Client: The target is tRNA 2-thiouridine synthesizing protein C from Methylomarinovum: MRFLFVFRHPPYADSRGGEALDLLLTLAAFDQTVEVLLLDDGVWHLAPGQQPARIGQRRLPDLWQGLGLYGIEKIWVGRESLQRCGLTPERLILPVGLVAEAALPQWWGGYDRIVGD

The starting minibinder is: SERERRAEEARKAYQELLEKNGGDPDKALEAMQKRYPNAAALEWVSPKYDPKTGILKVTSTFFLQFKGEPEIPLHEEDREYQLPN

The predicted pose of the binder on its target:
Amino acid sequence: MRFLFVFRHPPYADSRGGEALDLLLTLAAFDQTVEVLLLDDGVWHLAPGQQPARIGQRRLPDLWQGLGLYGIEKIWVGRESLQRCGLTPERLILPVGLVAEAALPQWWGGYDRIVGD
Amino acid sequence: SERERRAEEARKAYQELLEKNGGDPDKALEAMQKRYPNAAALEWVSPKYDPKTGILKVTSTFFLQFKGEPEIPLHEEDREYQLPN
């Protein structure tokens, strides 16, 4: 099965970002195709200069940067979401693909399951 | 094959739109999305930083993807930025 995990909420506001990462890693370990899409405030997961230890949180950026070890190589970001947050793709903590948000209905129809955070 | 013809047509369309938009690959990609509303115009961004020189090299590759089909490569662009300090 091909899964798309969609993150719309910022890291560290609650446990949902960490829980969604745990689930997608589990699915990738069970020979499923897993890709990621960051939208809205979800784009902050990839922002440079995160300091989770200062707020007593898990080191989510390390988990993101390690996704390739699980065969997760395609991380997508909504182009307009990135722009609204004042982030540029070349400054993120890992390489990404950009998708125009107007194209999402056609684009994500290629996945078997879409899972939200 | 039909897929090869579609891919060639898409690449030609991108080059025409690139020329119409003054060589701006992002505007050409936006125009591709309008021209192909049943596909997704995509960009991969691969940054690479050299701390010895302070230069950030960014490779962007541009694709068109129809639902359930492989990506069609359209264009590749290399950019360089001198970062402070």

Consultant: All structures and binding effects here are model predictions, so experiments might show something different.

Client: How's predicted binding affected by p.Leu42Ile/p.Trp44Gln/p.Leu64Met?

Consultant: Very negatively. On the binder's first strand, Leu42 lies against target Trp76, Val99 and Trp107, while Trp44 covers target Lys74, Trp76, Val96 and Gly97. Leu64 has no steady contact. The variant can't be placed reliably. Lost hydrophobic surface may be why, but no mutation is isolated.

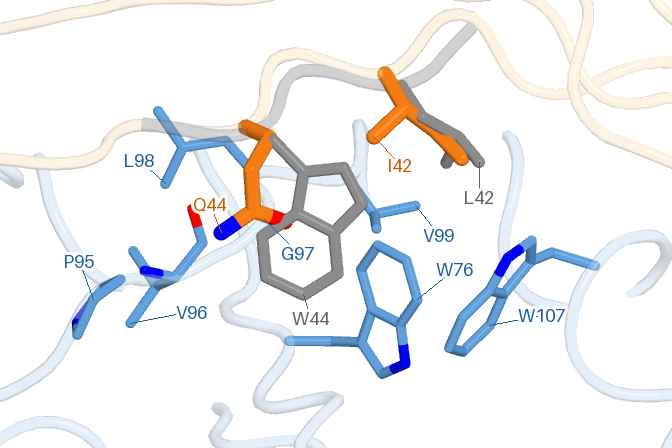
Binder p.Trp44Gln and p.Leu42Ile near target Trp76, Val96 and Trp107, with old side chains gray, new ones orange and target residues blue. Dashes in these pictures mark polar contacts in a single prediction; some don't hold up in repeat predictions, and the text doesn't count them.

Client: Tell me whether the p.Ala40Leu/p.Glu71Lys variant gains or loses affinity.

Consultant: It loses much of its predicted affinity. Binder Ala40 sits against target Trp107, and loop residue Glu71 forms a salt bridge with target Lys74. No dependable complex emerges. Crowding from leucine or repulsion between lysines could be responsible.

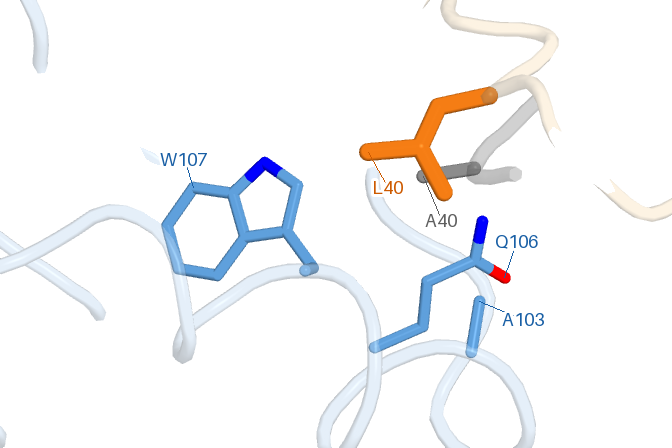
Binder p.Ala40Leu near target Gln106 and Trp107.

Client: Say whether p.Trp44Leu/p.Pro47Arg hurts or helps binding.

Consultant: It hurts badly in the prediction. The binder gives up Trp44's broad ring and Pro47, which rests against target Glu90 and Pro95. Arginine could in principle pair with Glu90, but the binding arrangement becomes too uncertain to read.

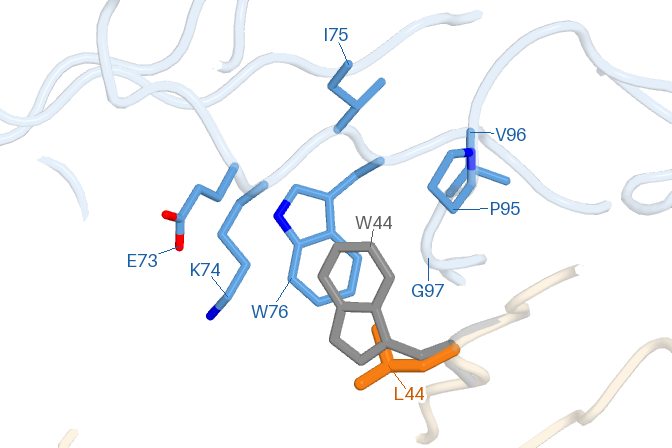
Binder p.Trp44Leu near target Lys74, Trp76 and Val96.

Client: Would the p.Leu83Glu variant bind less well than the working design?

Consultant: No, it's predicted to bind far better. Leu83, in a loop near the binder's end, only grazes target Arg91. Glutamate makes a salt bridge with that positively charged side chain, which probably explains the gain. This becomes the working design.

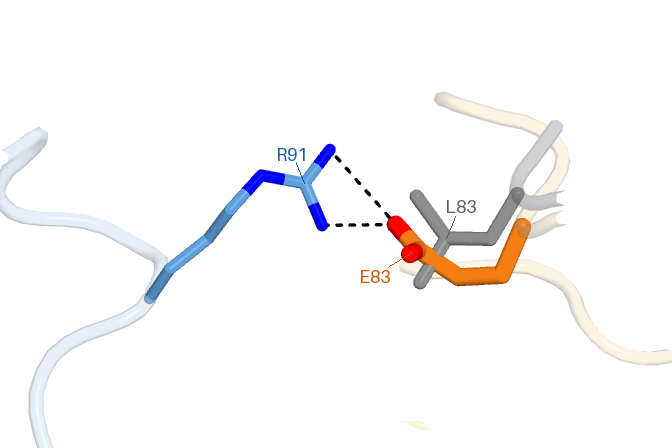
Binder p.Leu83Glu near target Arg91.

Client: How's binding affected by p.Ala41Thr?

Consultant: It isn't, really, in the model. Binder Ala41 brushes target Leu98 and Ala100, and threonine adds only a faint touch of Val99. Binder Glu43 loses its salt bridge to target Arg79, suggesting that pairing is dispensable. Ala41 stays.

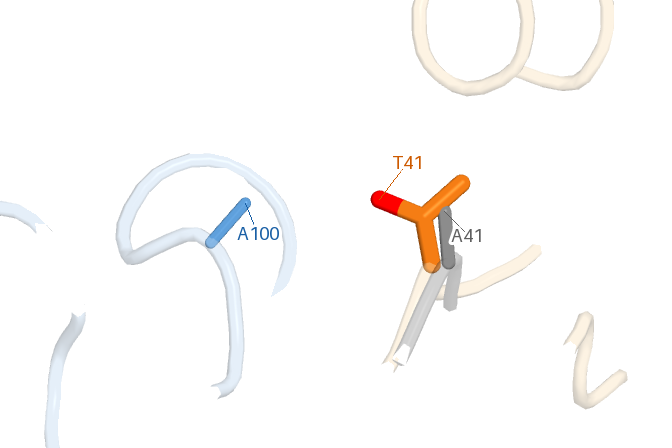
Binder p.Ala41Thr near target Ala100.

Client: Does the p.Val58Asn/p.Lys67Ser variant gain or lose affinity?

Consultant: It loses predicted affinity heavily. Val58, on the binder's second strand, leans on target Glu90, and loop residue Lys67 on target Gly109. The variant has no trustworthy placement. Asparagine suits strands less well than valine, though either mutation could contribute.

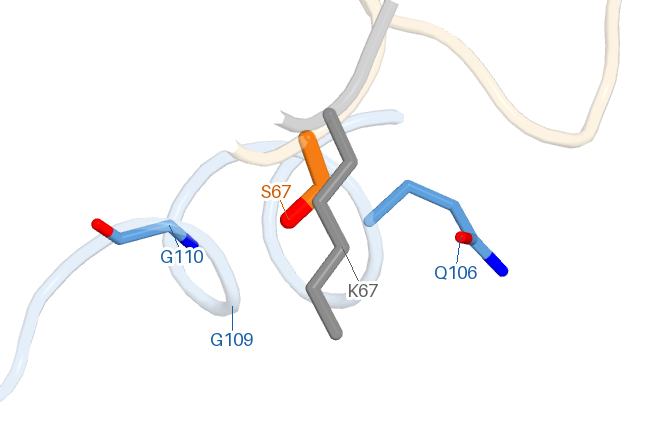
Binder p.Lys67Ser near target Gln106, Gly109 and Gly110.

Client: Say whether p.Leu56Met hurts or helps.

Consultant: Neither, by the prediction. In the working design, second-strand Leu56 just skims target Glu90 and Arg91. Flexible methionine settles more closely against Glu90, apparently without benefit, so leucine stays.

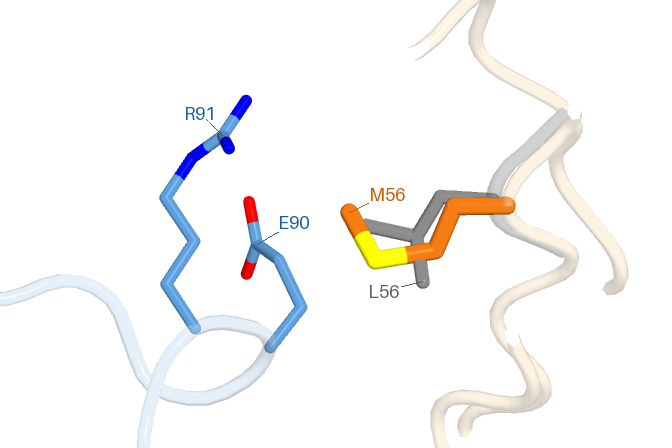
Binder p.Leu56Met near target Glu90 and Arg91.

Client: Would p.Ala40Val/p.Val58Gln bind less well than the working design?

Consultant: Yes, far less well, as modelled. Binder Val40 reaches target Gln106 as well as Trp107, and Gln58 still meets target Glu90. Binder Tyr81 gains contact with Glu90 while Val45 loses it. The contacts don't clearly explain the drop, though both mutations add bulk.

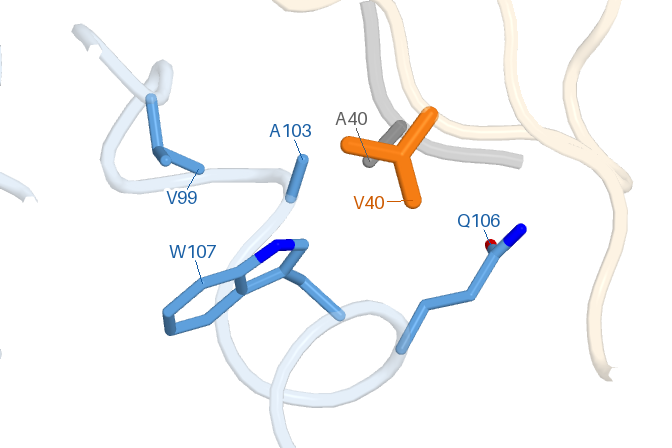
Binder p.Ala40Val near target Gln106 and Trp107.

Client: How's predicted binding affected by p.Leu42Ala/p.Glu43Thr?

Consultant: Very negatively. Binder Leu42's firm contact with target Trp76 and Val99 dwindles to a graze. Thr43 keeps the backbone hydrogen bond to target Leu98, but loses glutamate's packing there and its bridge to Arg79. New contacts, from binder Phe63 to Trp76 and Lys67 to Gly110, apparently don't compensate.

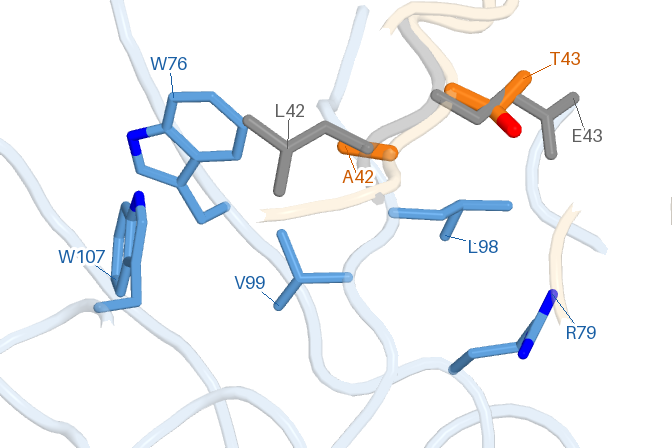
Binder p.Glu43Thr and p.Leu42Ala near target Trp76, Arg79 and Leu98.

Client: Tell me whether p.Val58Pro gains or loses affinity.

Consultant: It loses a great deal of predicted affinity. Proline still touches target Glu90, and binder Tyr81 joins it, but binder Val45 and Pro47 lose that contact. Lacking a backbone amide hydrogen, proline may distort the second strand and shift its neighbors.

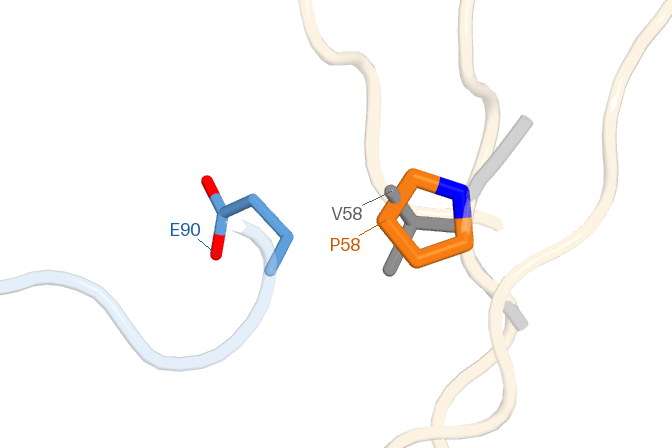
Binder p.Val58Pro near target Glu90.

Client: Does p.Trp44Leu alone hurt or help?

Consultant: It hurts severely in the model, leaving no credible complex. Leucine is hydrophobic too, but probably too small to span target Lys74, Trp76, Val96 and Gly97 as tryptophan does. That fits both earlier variants that replace binder Trp44.

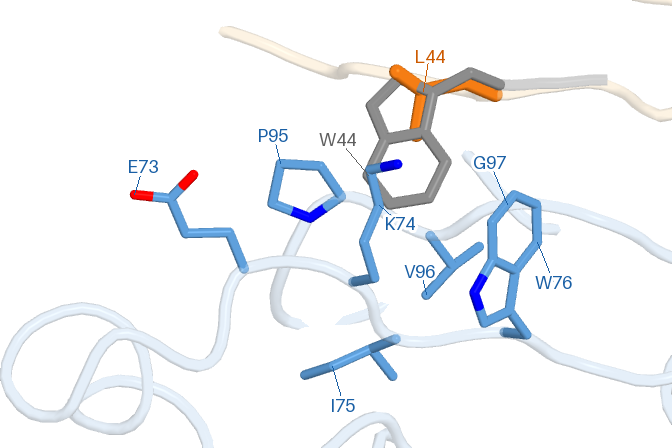
Binder p.Trp44Leu near target Lys74, Trp76, Val96 and Gly97.

Client: Would p.Phe63Met/p.Tyr81His bind less well than the working design?

Consultant: No, it's expected to bind better. Second-strand Phe63 has no steady contact, whereas methionine brushes target Trp76. Third-strand His81, like tyrosine, only skims target Glu90 and Arg91. Elsewhere, binder Gln65 hydrogen-bonds to Trp107, Trp44 reaches Pro95, and Glu71 regains its bridge to Lys74. The benefit may be indirect, and neither mutation can be credited alone. Both enter the working design.

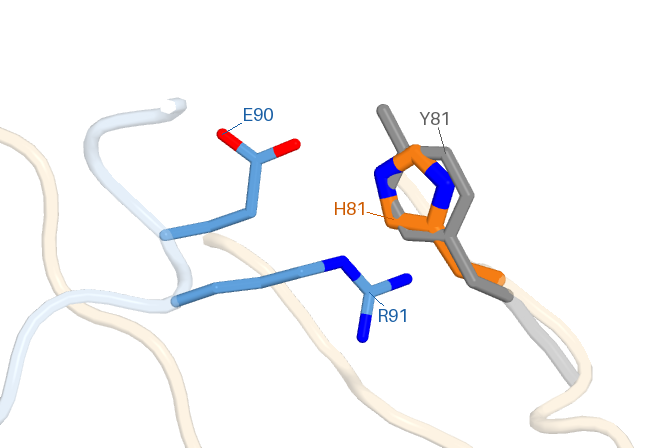
Binder p.Tyr81His near target Glu90 and Arg91.

Client: How's predicted binding affected by p.Leu42Gly/p.Glu43Lys?

Consultant: Very negatively. Binder Gly42 gives up leucine's contacts with target Trp76, Val99 and Trp107, merely grazing Leu98. Lys43 holds on to Leu98 but can't bridge to positive Arg79. Binder Trp44 trades target Pro95 for Ile75. The lost packing may be costly in this setting.

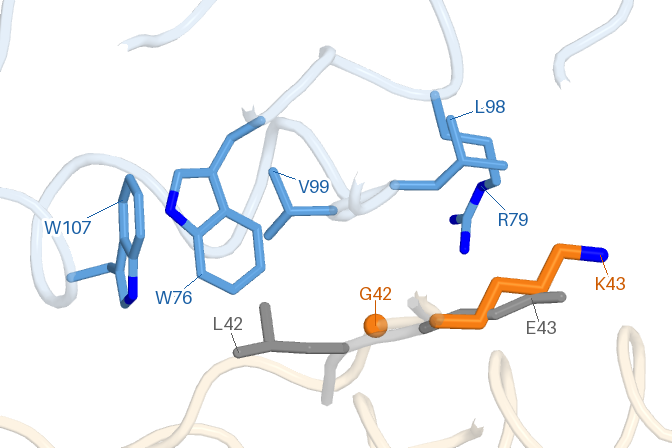
Binder p.Glu43Lys and p.Leu42Gly near target Trp76, Arg79 and Trp107.

Client: Does the p.Leu29Met/p.Glu83Ile variant gain or lose affinity?

Consultant: It loses predicted affinity sharply. Leu29, in the binder's second helix, hardly reaches target Arg79, and methionine makes no lasting contact. Uncharged Ile83 forfeits the salt bridge to target Arg91, the likelier cause given the earlier gain from glutamate. Binder Val45 also leaves Glu90.

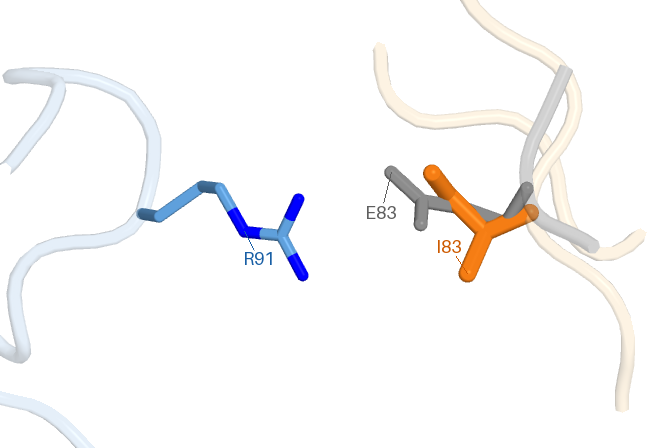
Binder p.Glu83Ile near target Arg91.

Client: Say whether p.Gly68Ser/p.Glu71Lys/p.Glu83Asp hurts or helps.

Consultant: It's predicted to hurt. Binder Ser68, like glycine, only brushes target Gly110. Lys71 lies against target Trp76 instead of bridging to Lys74. Asp83 keeps the charge but loses target Arg91, perhaps being too short. Binder Gln65's hydrogen bond also disappears, so the cost can't be apportioned.

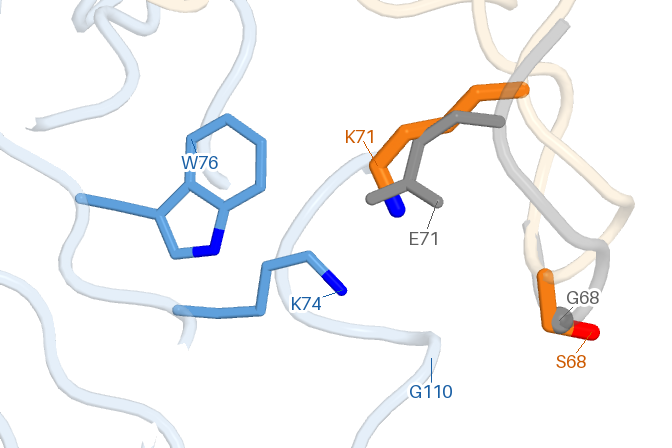
Binder p.Glu71Lys and p.Gly68Ser near target Lys74, Trp76 and Gly110.

Client: Would p.Leu42Gly alone bind less well than the working design?

Consultant: Yes, far less well by prediction, with no reliable docking. With the rest of this binder unchanged, leucine's cover over target Trp76, Val99 and Trp107 seems necessary. Glycine may also loosen the strand.

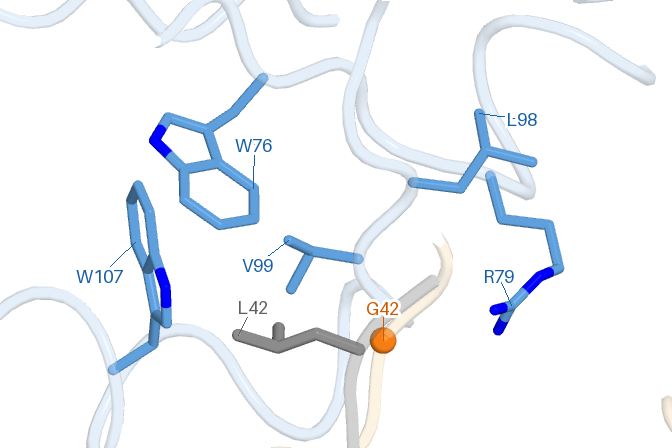
Binder p.Leu42Gly near target Trp76, Val99 and Trp107.

Client: How's binding affected by p.Lys67Pro?

Consultant: Hardly at all, as computed. Binder Lys67 rests on target Gly109, while proline lightly touches Gln106, Gly109 and Gly110. The loop seems to tolerate the rigid ring, but the working design keeps lysine.

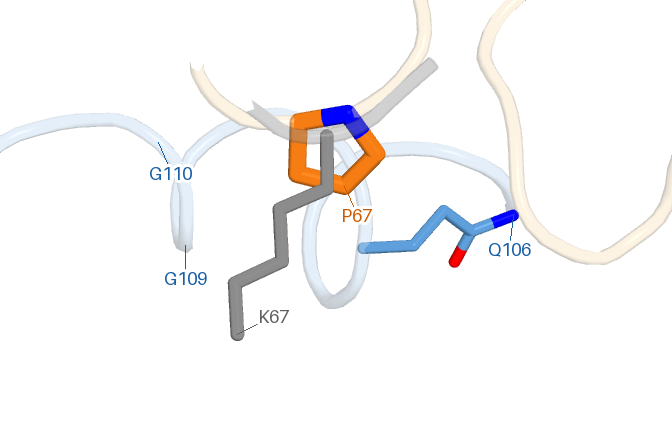
Binder p.Lys67Pro near target Gln106, Gly109 and Gly110.

Client: Tell me whether p.Glu43Lys/p.Lys57Ser/p.Lys67Pro gains or loses affinity.

Consultant: Neither; predicted affinity is about unchanged. Binder Lys43 loses the bridge to target Arg79 but keeps its backbone bond and packing with Leu98, which binder Val45 no longer touches. Position 57 makes no steady contact either way, and Pro67 moves against target Gln106. Again the Arg79 bridge looks optional. Nothing is carried forward.

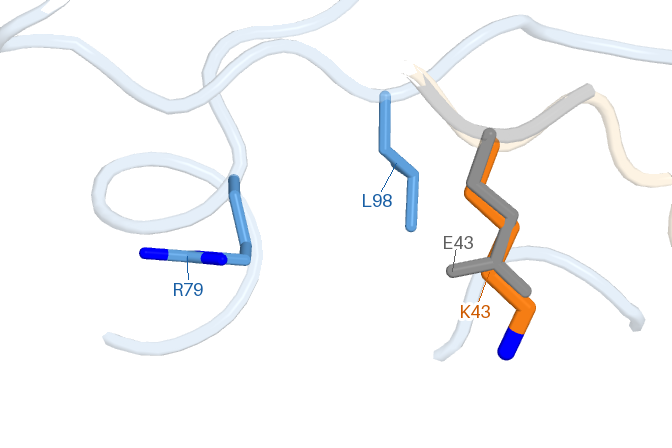
Binder p.Glu43Lys near target Arg79 and Leu98.

Client: Does p.Leu42Gly/p.Glu43Lys/p.Lys67Pro hurt or help?

Consultant: It helps, in the prediction. Binder Gly42 again sheds leucine's packing, and Lys43 keeps only the backbone bond to target Leu98. But Pro67 now lies against target Trp107, as does binder Gln65. Trp44 gains target Ile75, while it and Pro47 leave Pro95.

Without p.Lys67Pro, the other two mutations are strongly unfavorable in the model, yet proline alone is neutral. Perhaps removing leucine lets the loop take over Trp107, with proline holding it in a suitable shape. All three are carried forward.

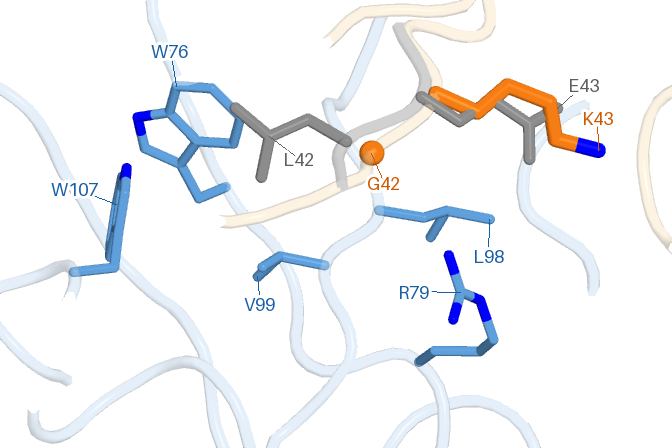
Binder p.Glu43Lys and p.Leu42Gly near target Trp76, Leu98 and Trp107.

Client: Which design is best overall?

Consultant: That last one, which is predicted to bind far better than the start, with a confidently modelled interface. It carries p.Leu42Gly/p.Glu43Lys/p.Phe63Met/p.Lys67Pro/p.Tyr81His/p.Leu83Glu.

Its sequence is: SERERRAEEARKAYQELLEKNGGDPDKALEAMQKRYPNAAAGKWVSPKYDPKTGILKVTSTFMLQFPGEPEIPLHEEDREHQEPN

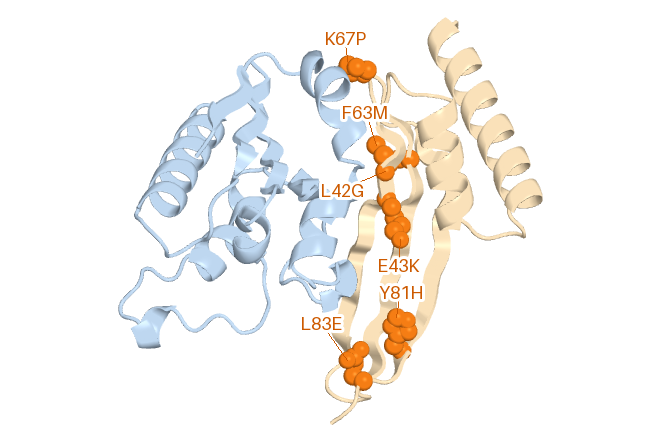
The whole final complex, with the target pale blue, the binder pale orange and side chains that differ from the start as orange spheres.

Client: What does this target want from a binder?

Consultant: The predictions favor a strand whose backbone pairs with target Leu98 and Val96 through binder positions 43 and 45, with a large aromatic, Trp44, spread over the target's Lys74 to Trp76 stretch, Val96 and Gly97. They favor glutamate at binder 83 to reach target Arg91. The Glu71 bridge to target Lys74 is retained too, though never tested alone, while pairing with Arg79 appears optional.

Target Trp76 and Trp107 seem to need cover, either from binder Leu42 or from Met63, Gln65 and Pro67 in the final combination. Compact side chains look best around them and near target Glu90: binder Ala40 beside Trp107, and Val45, Pro47 and Val58 beside Glu90.

The predictions argue against shrinking Trp44, putting proline at 58, or trimming Leu42 without the accompanying mutations. On evidence from combined mutations only, they also discourage bulk at 40, polar residues at 58, lysine at 71, and shortening or neutralizing Glu83.